Mutations in a nanobody against a CENP-V/GFA domain-containing protein

Target, the CENP-V/GFA domain-containing protein from Ferrimonas marina: MLISCHCGRVRVRFPHWPKRLTHCNCSICRRYASLWGYFTYSSLEIDGQEHLQTYVWGDRQIAFCHCRHCGCVTHYRPEPDCPDGRAAVNFQMAESAQVADIPVRRFDGADSWRYLD

Starting nanobody, numbered sequentially along the chain: QVQLVESGGGLVQAGDSLRLSCAASGRTFSRYPYGWFRQALGKEREFVAVIMGSNGRTYYTDSVKGRFTISRDNAKNTVYLQMNSLKPEDTAVYYCARKVLYPGHDIRDPDEYDYWGQGTQVTVSS

Predicted complex (target, then binder):
Amino acid sequence: MLISCHCGRVRVRFPHWPKRLTHCNCSICRRYASLWGYFTYSSLEIDGQEHLQTYVWGDRQIAFCHCRHCGCVTHYRPEPDCPDGRAAVNFQMAESAQVADIPVRRFDGADSWRYLD
Amino acid sequence: QVQLVESGGGLVQAGDSLRLSCAASGRTFSRYPYGWFRQALGKEREFVAVIMGSNGRTYYTDSVKGRFTISRDNAKNTVYLQMNSLKPEDTAVYYCARKVLYPGHDIRDPDEYDYWGQGTQVTVSS
Repeated sequence: MLISCHCGRVRVRFPHWPKRLTHCNCSICRRYASLWGYFTYSSLEIDGQEHLQTYVWGDRQIAFCHCRHCGCVTHYRPEPDCPDGRAAVNFQMAESAQVADIPVRRFDGADSWRYLD
Repeated sequence: QVQLVESGGGLVQAGDSLRLSCAASGRTFSRYPYGWFRQALGKEREFVAVIMGSNGRTYYTDSVKGRFTISRDNAKNTVYLQMNSLKPEDTAVYYCARKVLYPGHDIRDPDEYDYWGQGTQVTVSS
């Protein structure tokens, strides 16, 4: 399965549609308005990596990635010194019809650090 | 590789206080969340408390709120659990654990933690 940033320069390939998507309200996720689907980083194939810029914040364990041309937040990935290998893809990049039937869960990253639903 | 070593367990009476320590090896201690879990005989491992890395926020299971305090000393690479007003139902093996923090991943789920200590026994007699 394949989705891309708005200009098409950054393309993210993933093995399966996620069973659930996450809307997180933490300070960075709410500013991105992101819709996360979770994967192991090794399961992703990312074309156009030369067009990415990163933002590392907080615990500095993960990097949030965006296309430098169109500004679209595409995914987050582990930093090289983080052993876990977990990533998330921003499913706001998908067409509405592609994700219409995938449940969205609300995560309270701003306060309680738990799912609200 | 990270090693976690708990200490400070023992036999105490109800109403007593006890302080557990978790010494962590390795670099970047201050960047990771650390949690305390406990397992009573015949029961599953349950969440007790966690301290976050970057913002220092703390979270507790309801049964220990107001009695237990999790803290960290980054200079000593050590996490503490101060346990006040101990009750017989607090009797358990207490484990220290570490995780990497991801948005949308539960801090209360033991399966989300990647390193564990050996445990220290706390026994509270009535």

All structures and effects here came from computational prediction, and nothing was measured in the lab.

Step 1 made P33R, S54H, Y59G and G104V in the starting nanobody. P33 had grazed target D59, S54 had hydrogen-bonded to it, Y59 had contacted target D111 and S112, and the G104 backbone had bonded to target Y115. The result was a predicted loss. R33 formed a salt bridge with target D59 and H54 kept its bonds, but the pose moved and the bonds from positions 59 and 104 disappeared, probably outweighing the new charge pair.

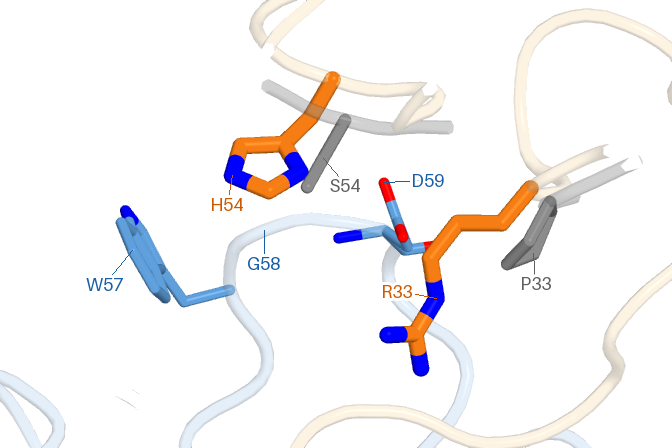
Binder S54H and P33R beside target W57, G58 and D59, with old side chains gray, new ones orange and target residues blue. Each close-up shows one of several predicted models, with close polar atoms joined by dashes; only those that persist from model to model count as bonds in the text.

Step 2 tried H105F and R108T in CDR3. H105 had lain against target Y38 and R86 and bonded to R86 and W113, while R108 had bonded to the backbone of target S112 and W113. The calculation strongly disfavored the pair, and no reliable complex emerged. Phenylalanine lacks histidine's hydrogen-bonding nitrogens and threonine lacks arginine's reach, so either could have been responsible.

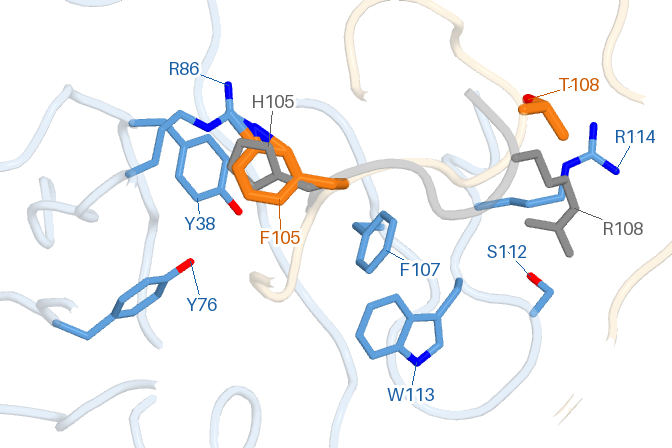
Binder H105F and R108T with target Y38, R86, S112 and W113.

Step 3 introduced N55D in CDR2 and D114H in CDR3, where neither original residue had held a steady target contact. This gave a large predicted gain and became the current lead. D55 still made no lasting contact, but H114 settled against target P83 and D84 and hydrogen-bonded to D84. Replacing a negative charge with a hydrogen-bond donor beside that aspartate seemed the likelier cause, although the mutations were not tested separately.

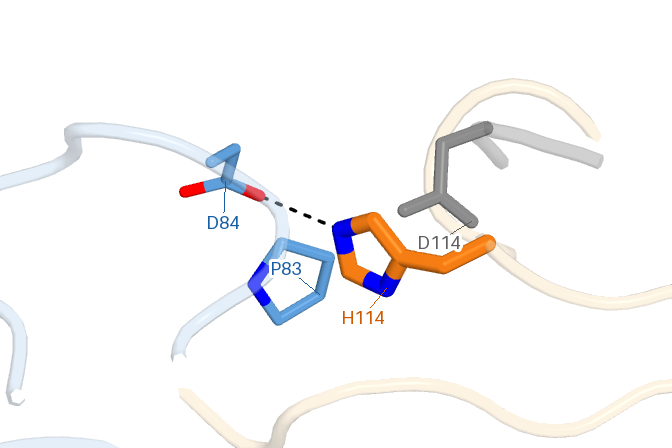
Binder D114H beside target P83 and D84.

Step 4 applied Y34M and R108S to the current lead. Y34 had stayed clear of the target, whereas R108 had bonded to the target backbone at S112 and W113 despite lying near the positive R114. The pair was expected to reduce affinity sharply. M34 remained out of contact, and S108 only brushed target R114. Losing the backbone bonds may have cost more than easing the charge repulsion returned.

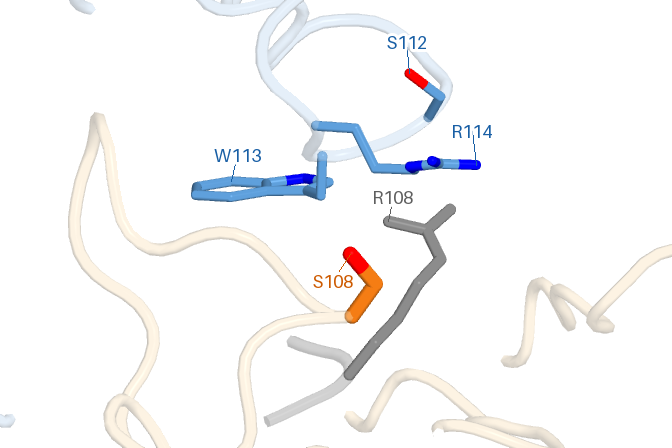
Binder R108S near target S112, W113 and R114.

Step 5 paired R108S with D111N, removing the same arginine bonds along with a binder aspartate that had no stable target contact. A large predicted loss followed. S108 again hardly reached target R114, N111 skimmed target R86, and H105 lost its backbone bond to target W113. Two similar results suggested that the arginine mattered in this version of the loop.

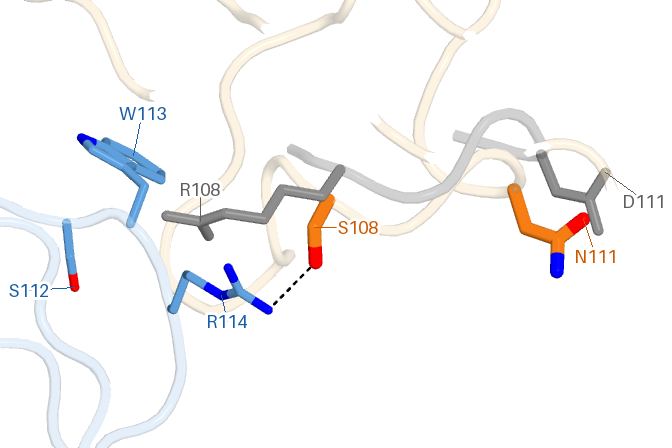
Binder R108S and D111N, with target S112, W113 and R114.

Step 6 made R31I and Y102F. R31 in CDR1 had rested on target G58, D59 and R60. Y102 in CDR3 had sat among target I62, Y76, D84 and R86, hydrogen-bonding to D84. These mutations were strongly disfavored by the calculation. I31 no longer reached target R60, and F102 kept the same neighbors without the bond. An aromatic ring with no hydroxyl may have suited the charged surroundings poorly, but R31I could have contributed.

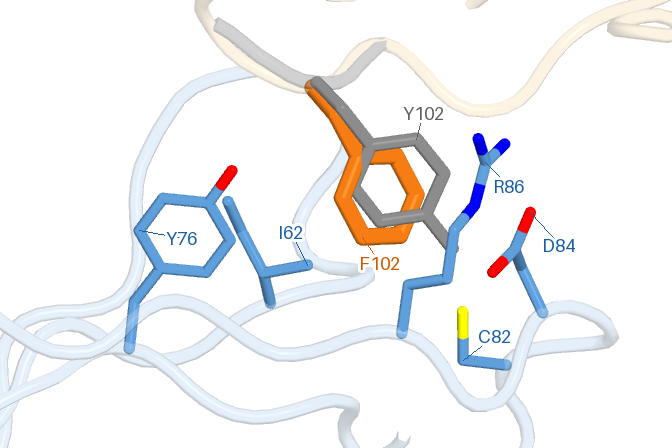
Binder Y102F among target I62, Y76, D84 and R86.

Step 7 tested R57N and E112Y. R57 in CDR2 had bonded to the backbone of target G109, A110 and D111, and binder E112 had formed a salt bridge with target R86. The outcome was a large predicted loss. N57 fell out of contact, presumably too short to span the gap, and Y112 lay against target R86 without a charge pair. Polar anchors were thus lost at separate sites.

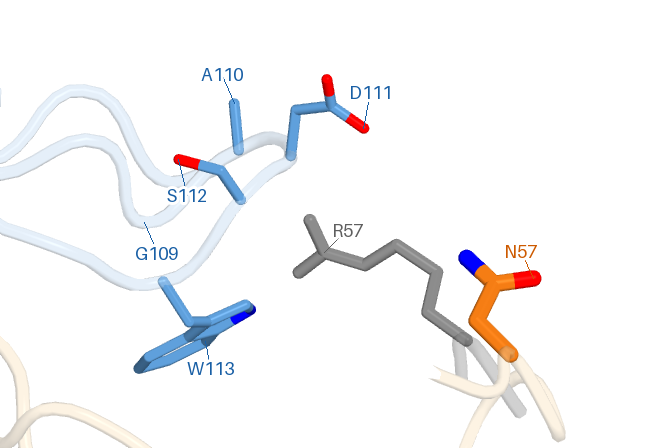
Binder R57N near target G109, A110 and D111.

Step 8 combined Y59M with Y102Q. Y59 had bonded to the target D111 backbone and touched S112 and W113, while Y102 had occupied its site by target I62, Y76 and D84. The calculation disfavored the combination. The pose shifted, M59 retained only target S112, and Q102 bonded to the target R86 backbone but left Y76 and D84. The flexible replacements probably covered less surface than the rings had.

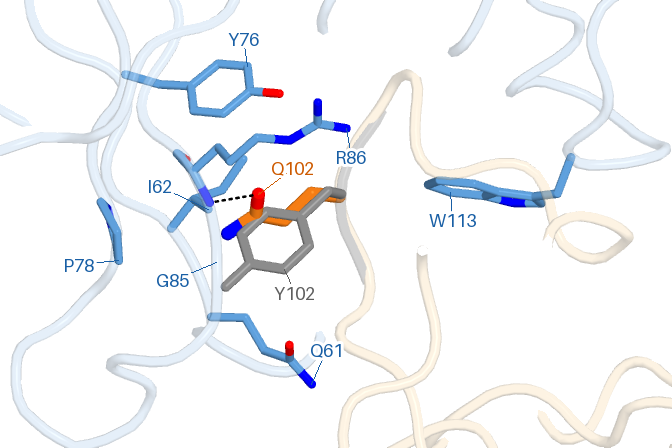
Binder Y102Q with target I62, Y76, G85 and R86.

Step 9 brought in Y32T, L101Y, G104I and R108H. Y32 had contacted target D59 and Q61, L101 target D59 and W113, G104 target Y115, and R108 target S112 through R114. The set was expected to reduce affinity greatly. No dependable binding mode was found, leaving the cause unresolved, though added bulk at positions 101 and 104 may have crowded CDR3.

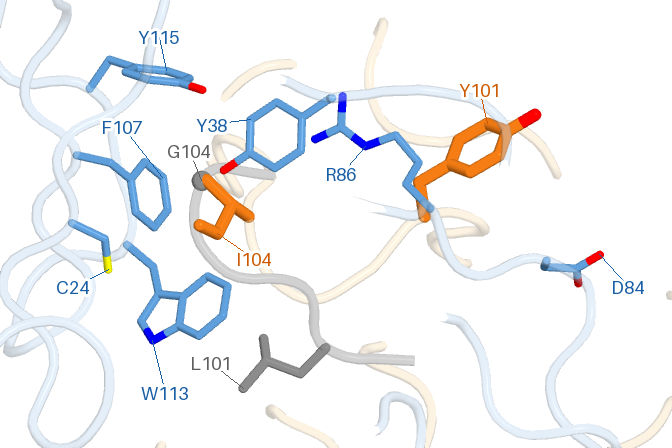
Binder G104I and L101Y with target Y38, F107, W113 and Y115.

Step 10 made Y102A, R108S, D111N and E112N, all in CDR3. Y102 had contacted target I62, Y76, D84 and R86, R108 had bonded to the target backbone, binder D111 had been free, and E112 had paired with target R86. Together they produced a predicted gain, and all four entered the current lead. A102 still touched target I62 and Y76, S108 now hydrogen-bonded to target R114, and N112 bonded to target R86, which N111 only skimmed. V100 newly reached target D84, and L101 reached target W57 and G58.

Since R108S and D111N alone had been disfavored in step 5, adding Y102A and E112N reversed the result. The small alanine may have let the loop reseat, making the arginine unnecessary, but its effect could not be separated from that of E112N.

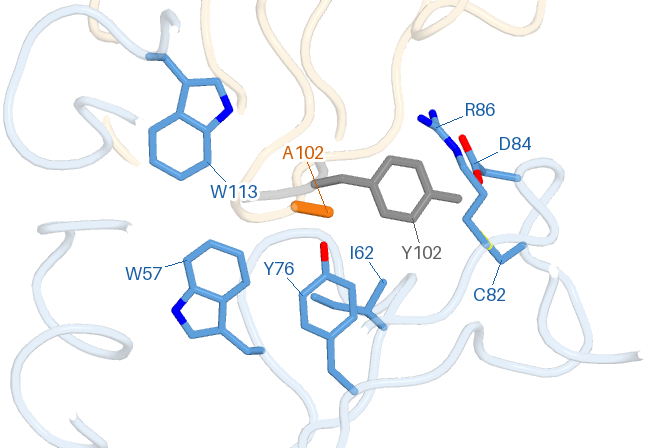
Binder Y102A among target I62, Y76, D84 and R86.

Step 11 tried T28N in CDR1 and K99F in CDR3. T28 had made no steady contact, and K99 had only grazed target D59 and W113. The pair was expected to enhance affinity and was carried into the current lead. N28 stayed off the target, F99 packed against target W113, and R98 gained a bond to target Q61. A phenyl ring plausibly suited the tryptophan better than the loosely placed lysine, though K99F was not tested alone.

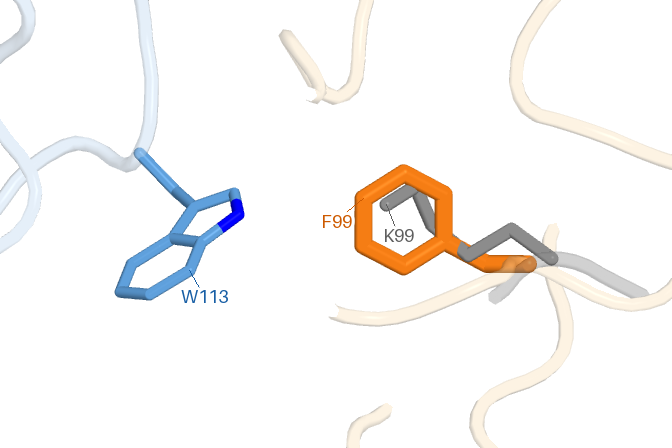
Binder K99F beside target W113.

Step 12 introduced R31K, G104M, H105V and D106L. R31 had touched target D59 and R60, and the backbones of G104 and H105 had bonded to target Y115 and W113. D106 had made a salt bridge with target R114 and a bond to the target Y115 backbone. The predicted loss was large, and the complex could not be modelled with confidence. Three hydrophobic replacements in a row may have disrupted this hydrogen-bonded stretch of CDR3.

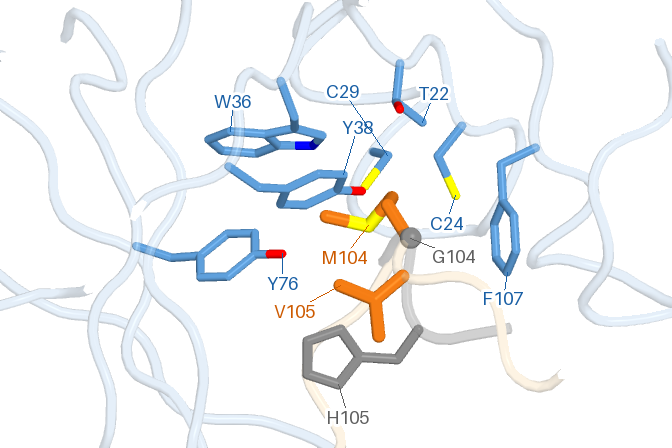
Binder G104M and H105V with target T22, Y38, Y76 and F107.

Step 13 made P33R, Y59W, G104D and Y115R. P33 had rested on target D59, Y59 on target D111 and S112, and binder Y115 on target P83, while G104 had bonded to target Y115. The calculation strongly disfavored the set. R33 formed a salt bridge with target D59, W59 added contact with target W113, and R115 lost contact. D104 bonded to target Y38 and Y76 but gave up the backbone bond. Placing a charge among aromatic rings may have cost more than the added contacts were worth.

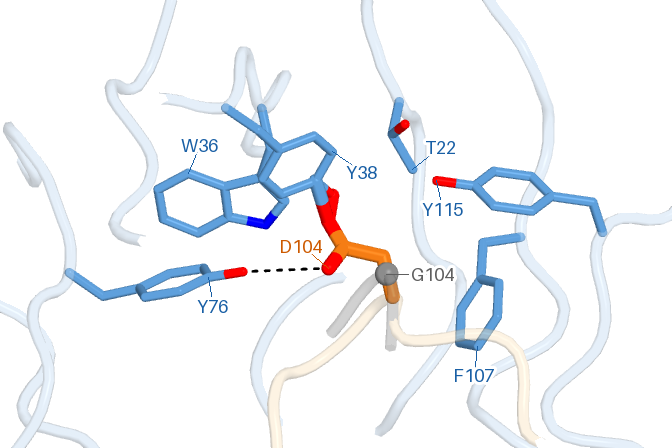
Binder G104D among target T22, Y38, Y76 and F107.

Step 14 tested G104S and I107V. G104 had supplied its bond to target Y115, and I107 had paired backbones with target W113 while touching W113 and R114. Affinity was expected to fall steeply. S104 pressed against target T22, Y38 and F107 and bonded to Y38 instead of Y115, while V107 no longer reached target R114. Even a small side chain at 104 appeared to displace the backbone, although the shorter valine may have shared the blame.

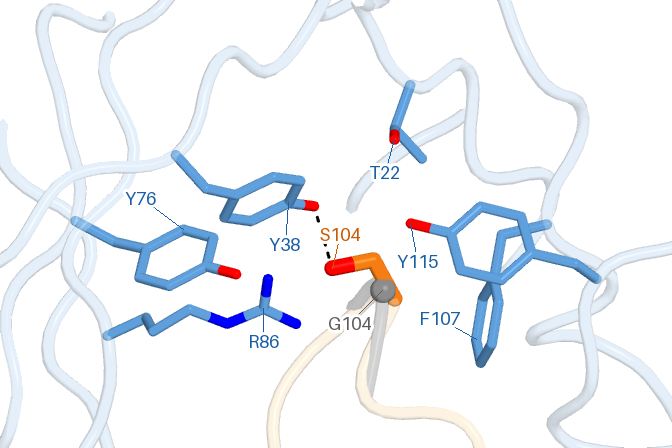
Binder G104S with target T22, Y38, F107 and Y115.

Step 15 combined R98Y and H114V. R98 had bonded to target Q61, and H114 had contacted target P83 and D84. The calculation showed essentially no change, so the current lead was kept. Y98 preserved the bond to target Q61, and V114 merely grazed target P83. New backbone bonds from G53 and S54 to target D59 may have compensated, or the benefit in step 3 may have come partly from simply removing the aspartate at 114.

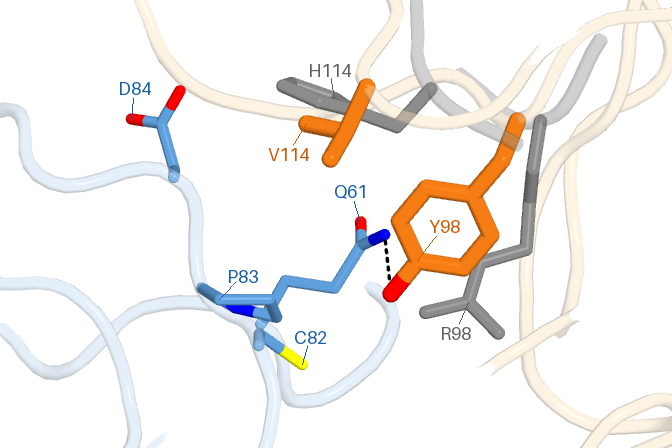
Binder H114V and R98Y with target Q61, P83 and D84.

Step 16 made R31Y and G104A. R31 had lain against target D59 and R60, and G104 had bonded to target Y115. This was a predicted loss. Y31 kept only target R60, and A104 touched target T22 and Y38 but lost the backbone bond. That bond had vanished with every replacement at 104 that gave a usable model, suggesting a need for glycine, though each came with other mutations.

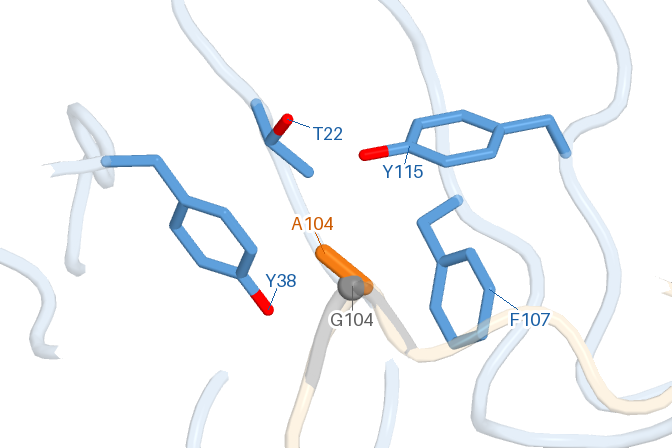
Binder G104A with target T22, Y38, F107 and Y115.

Step 17 tried Y32F, D106L, I107F and Y115F. Y32 had touched target Q61, D106 had bonded to target R114 and Y115, I107 had paired backbones with target W113, and binder Y115 had rested on target P83. The mutations were expected to reduce affinity substantially. F32 kept its contact, but F115 lost its own. L106 and binder F107 still lay against target Y115 and W113, respectively, without the salt bridge or hydrogen bonds. Nonpolar packing apparently could not replace the polar pairing along this strand.

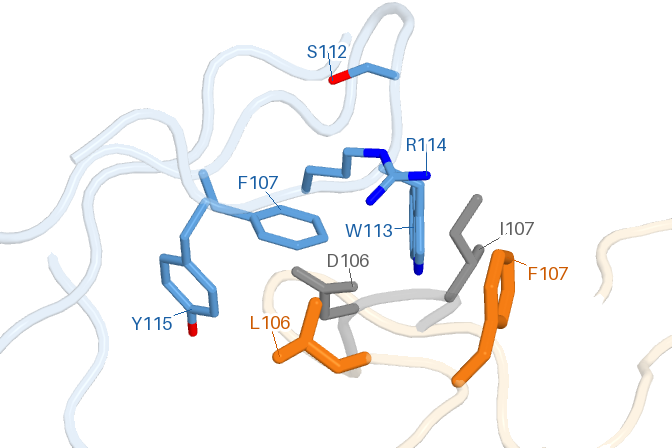
Binder D106L and I107F along target W113, R114 and Y115.

The best design was the lead from step 11, carrying T28N, N55D, K99F, Y102A, R108S, D111N, E112N and D114H. It had a confidently modelled interface and a large predicted gain over the start.

Final nanobody: QVQLVESGGGLVQAGDSLRLSCAASGRNFSRYPYGWFRQALGKEREFVAVIMGSDGRTYYTDSVKGRFTISRDNAKNTVYLQMNSLKPEDTAVYYCARFVLAPGHDISDPNNYHYWGQGTQVTVSS

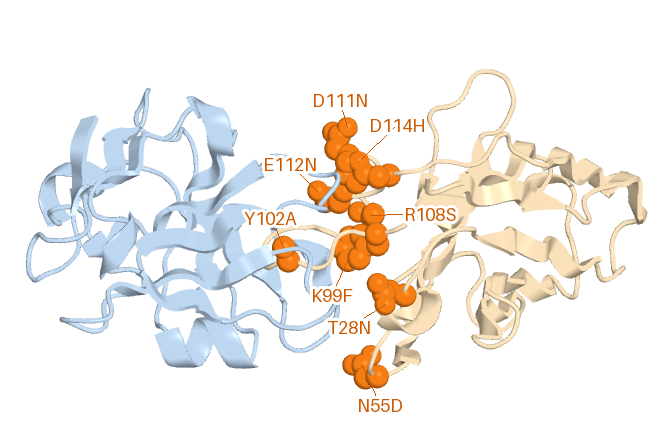
The final complex, with the target pale blue, the binder pale orange and side chains that differ from the start as orange spheres.

The predictions favored an interface carried mainly by CDR3. Binder P103, never varied, sat among target C24, C29, F64 and Y76. Next to it, glycine at 104, histidine at 105, aspartate at 106 and isoleucine at 107 bonded along the target strand from W113 to Y115, with D106 matching the charge of R114. Target W113 was best served by hydrophobic partners such as F99, L101 and I107. Alanine at 102 and serine at 108 were favored as a package with asparagines at 111 and 112.

Around this core, the preferred designs kept a long arginine at 57 and a tyrosine at 59 reaching target D111, and R31 beside target D59 and R60. Position 98 could bond to target Q61 as arginine or tyrosine, and an uncharged residue at 114 appeared to suit target P83 and D84. The predictions argued against any side chain at 104, hydrophobic replacements at 105 or 106, and shortening R108 without the accompanying loop changes. Because mutations came in groups, these preferences remained inferences.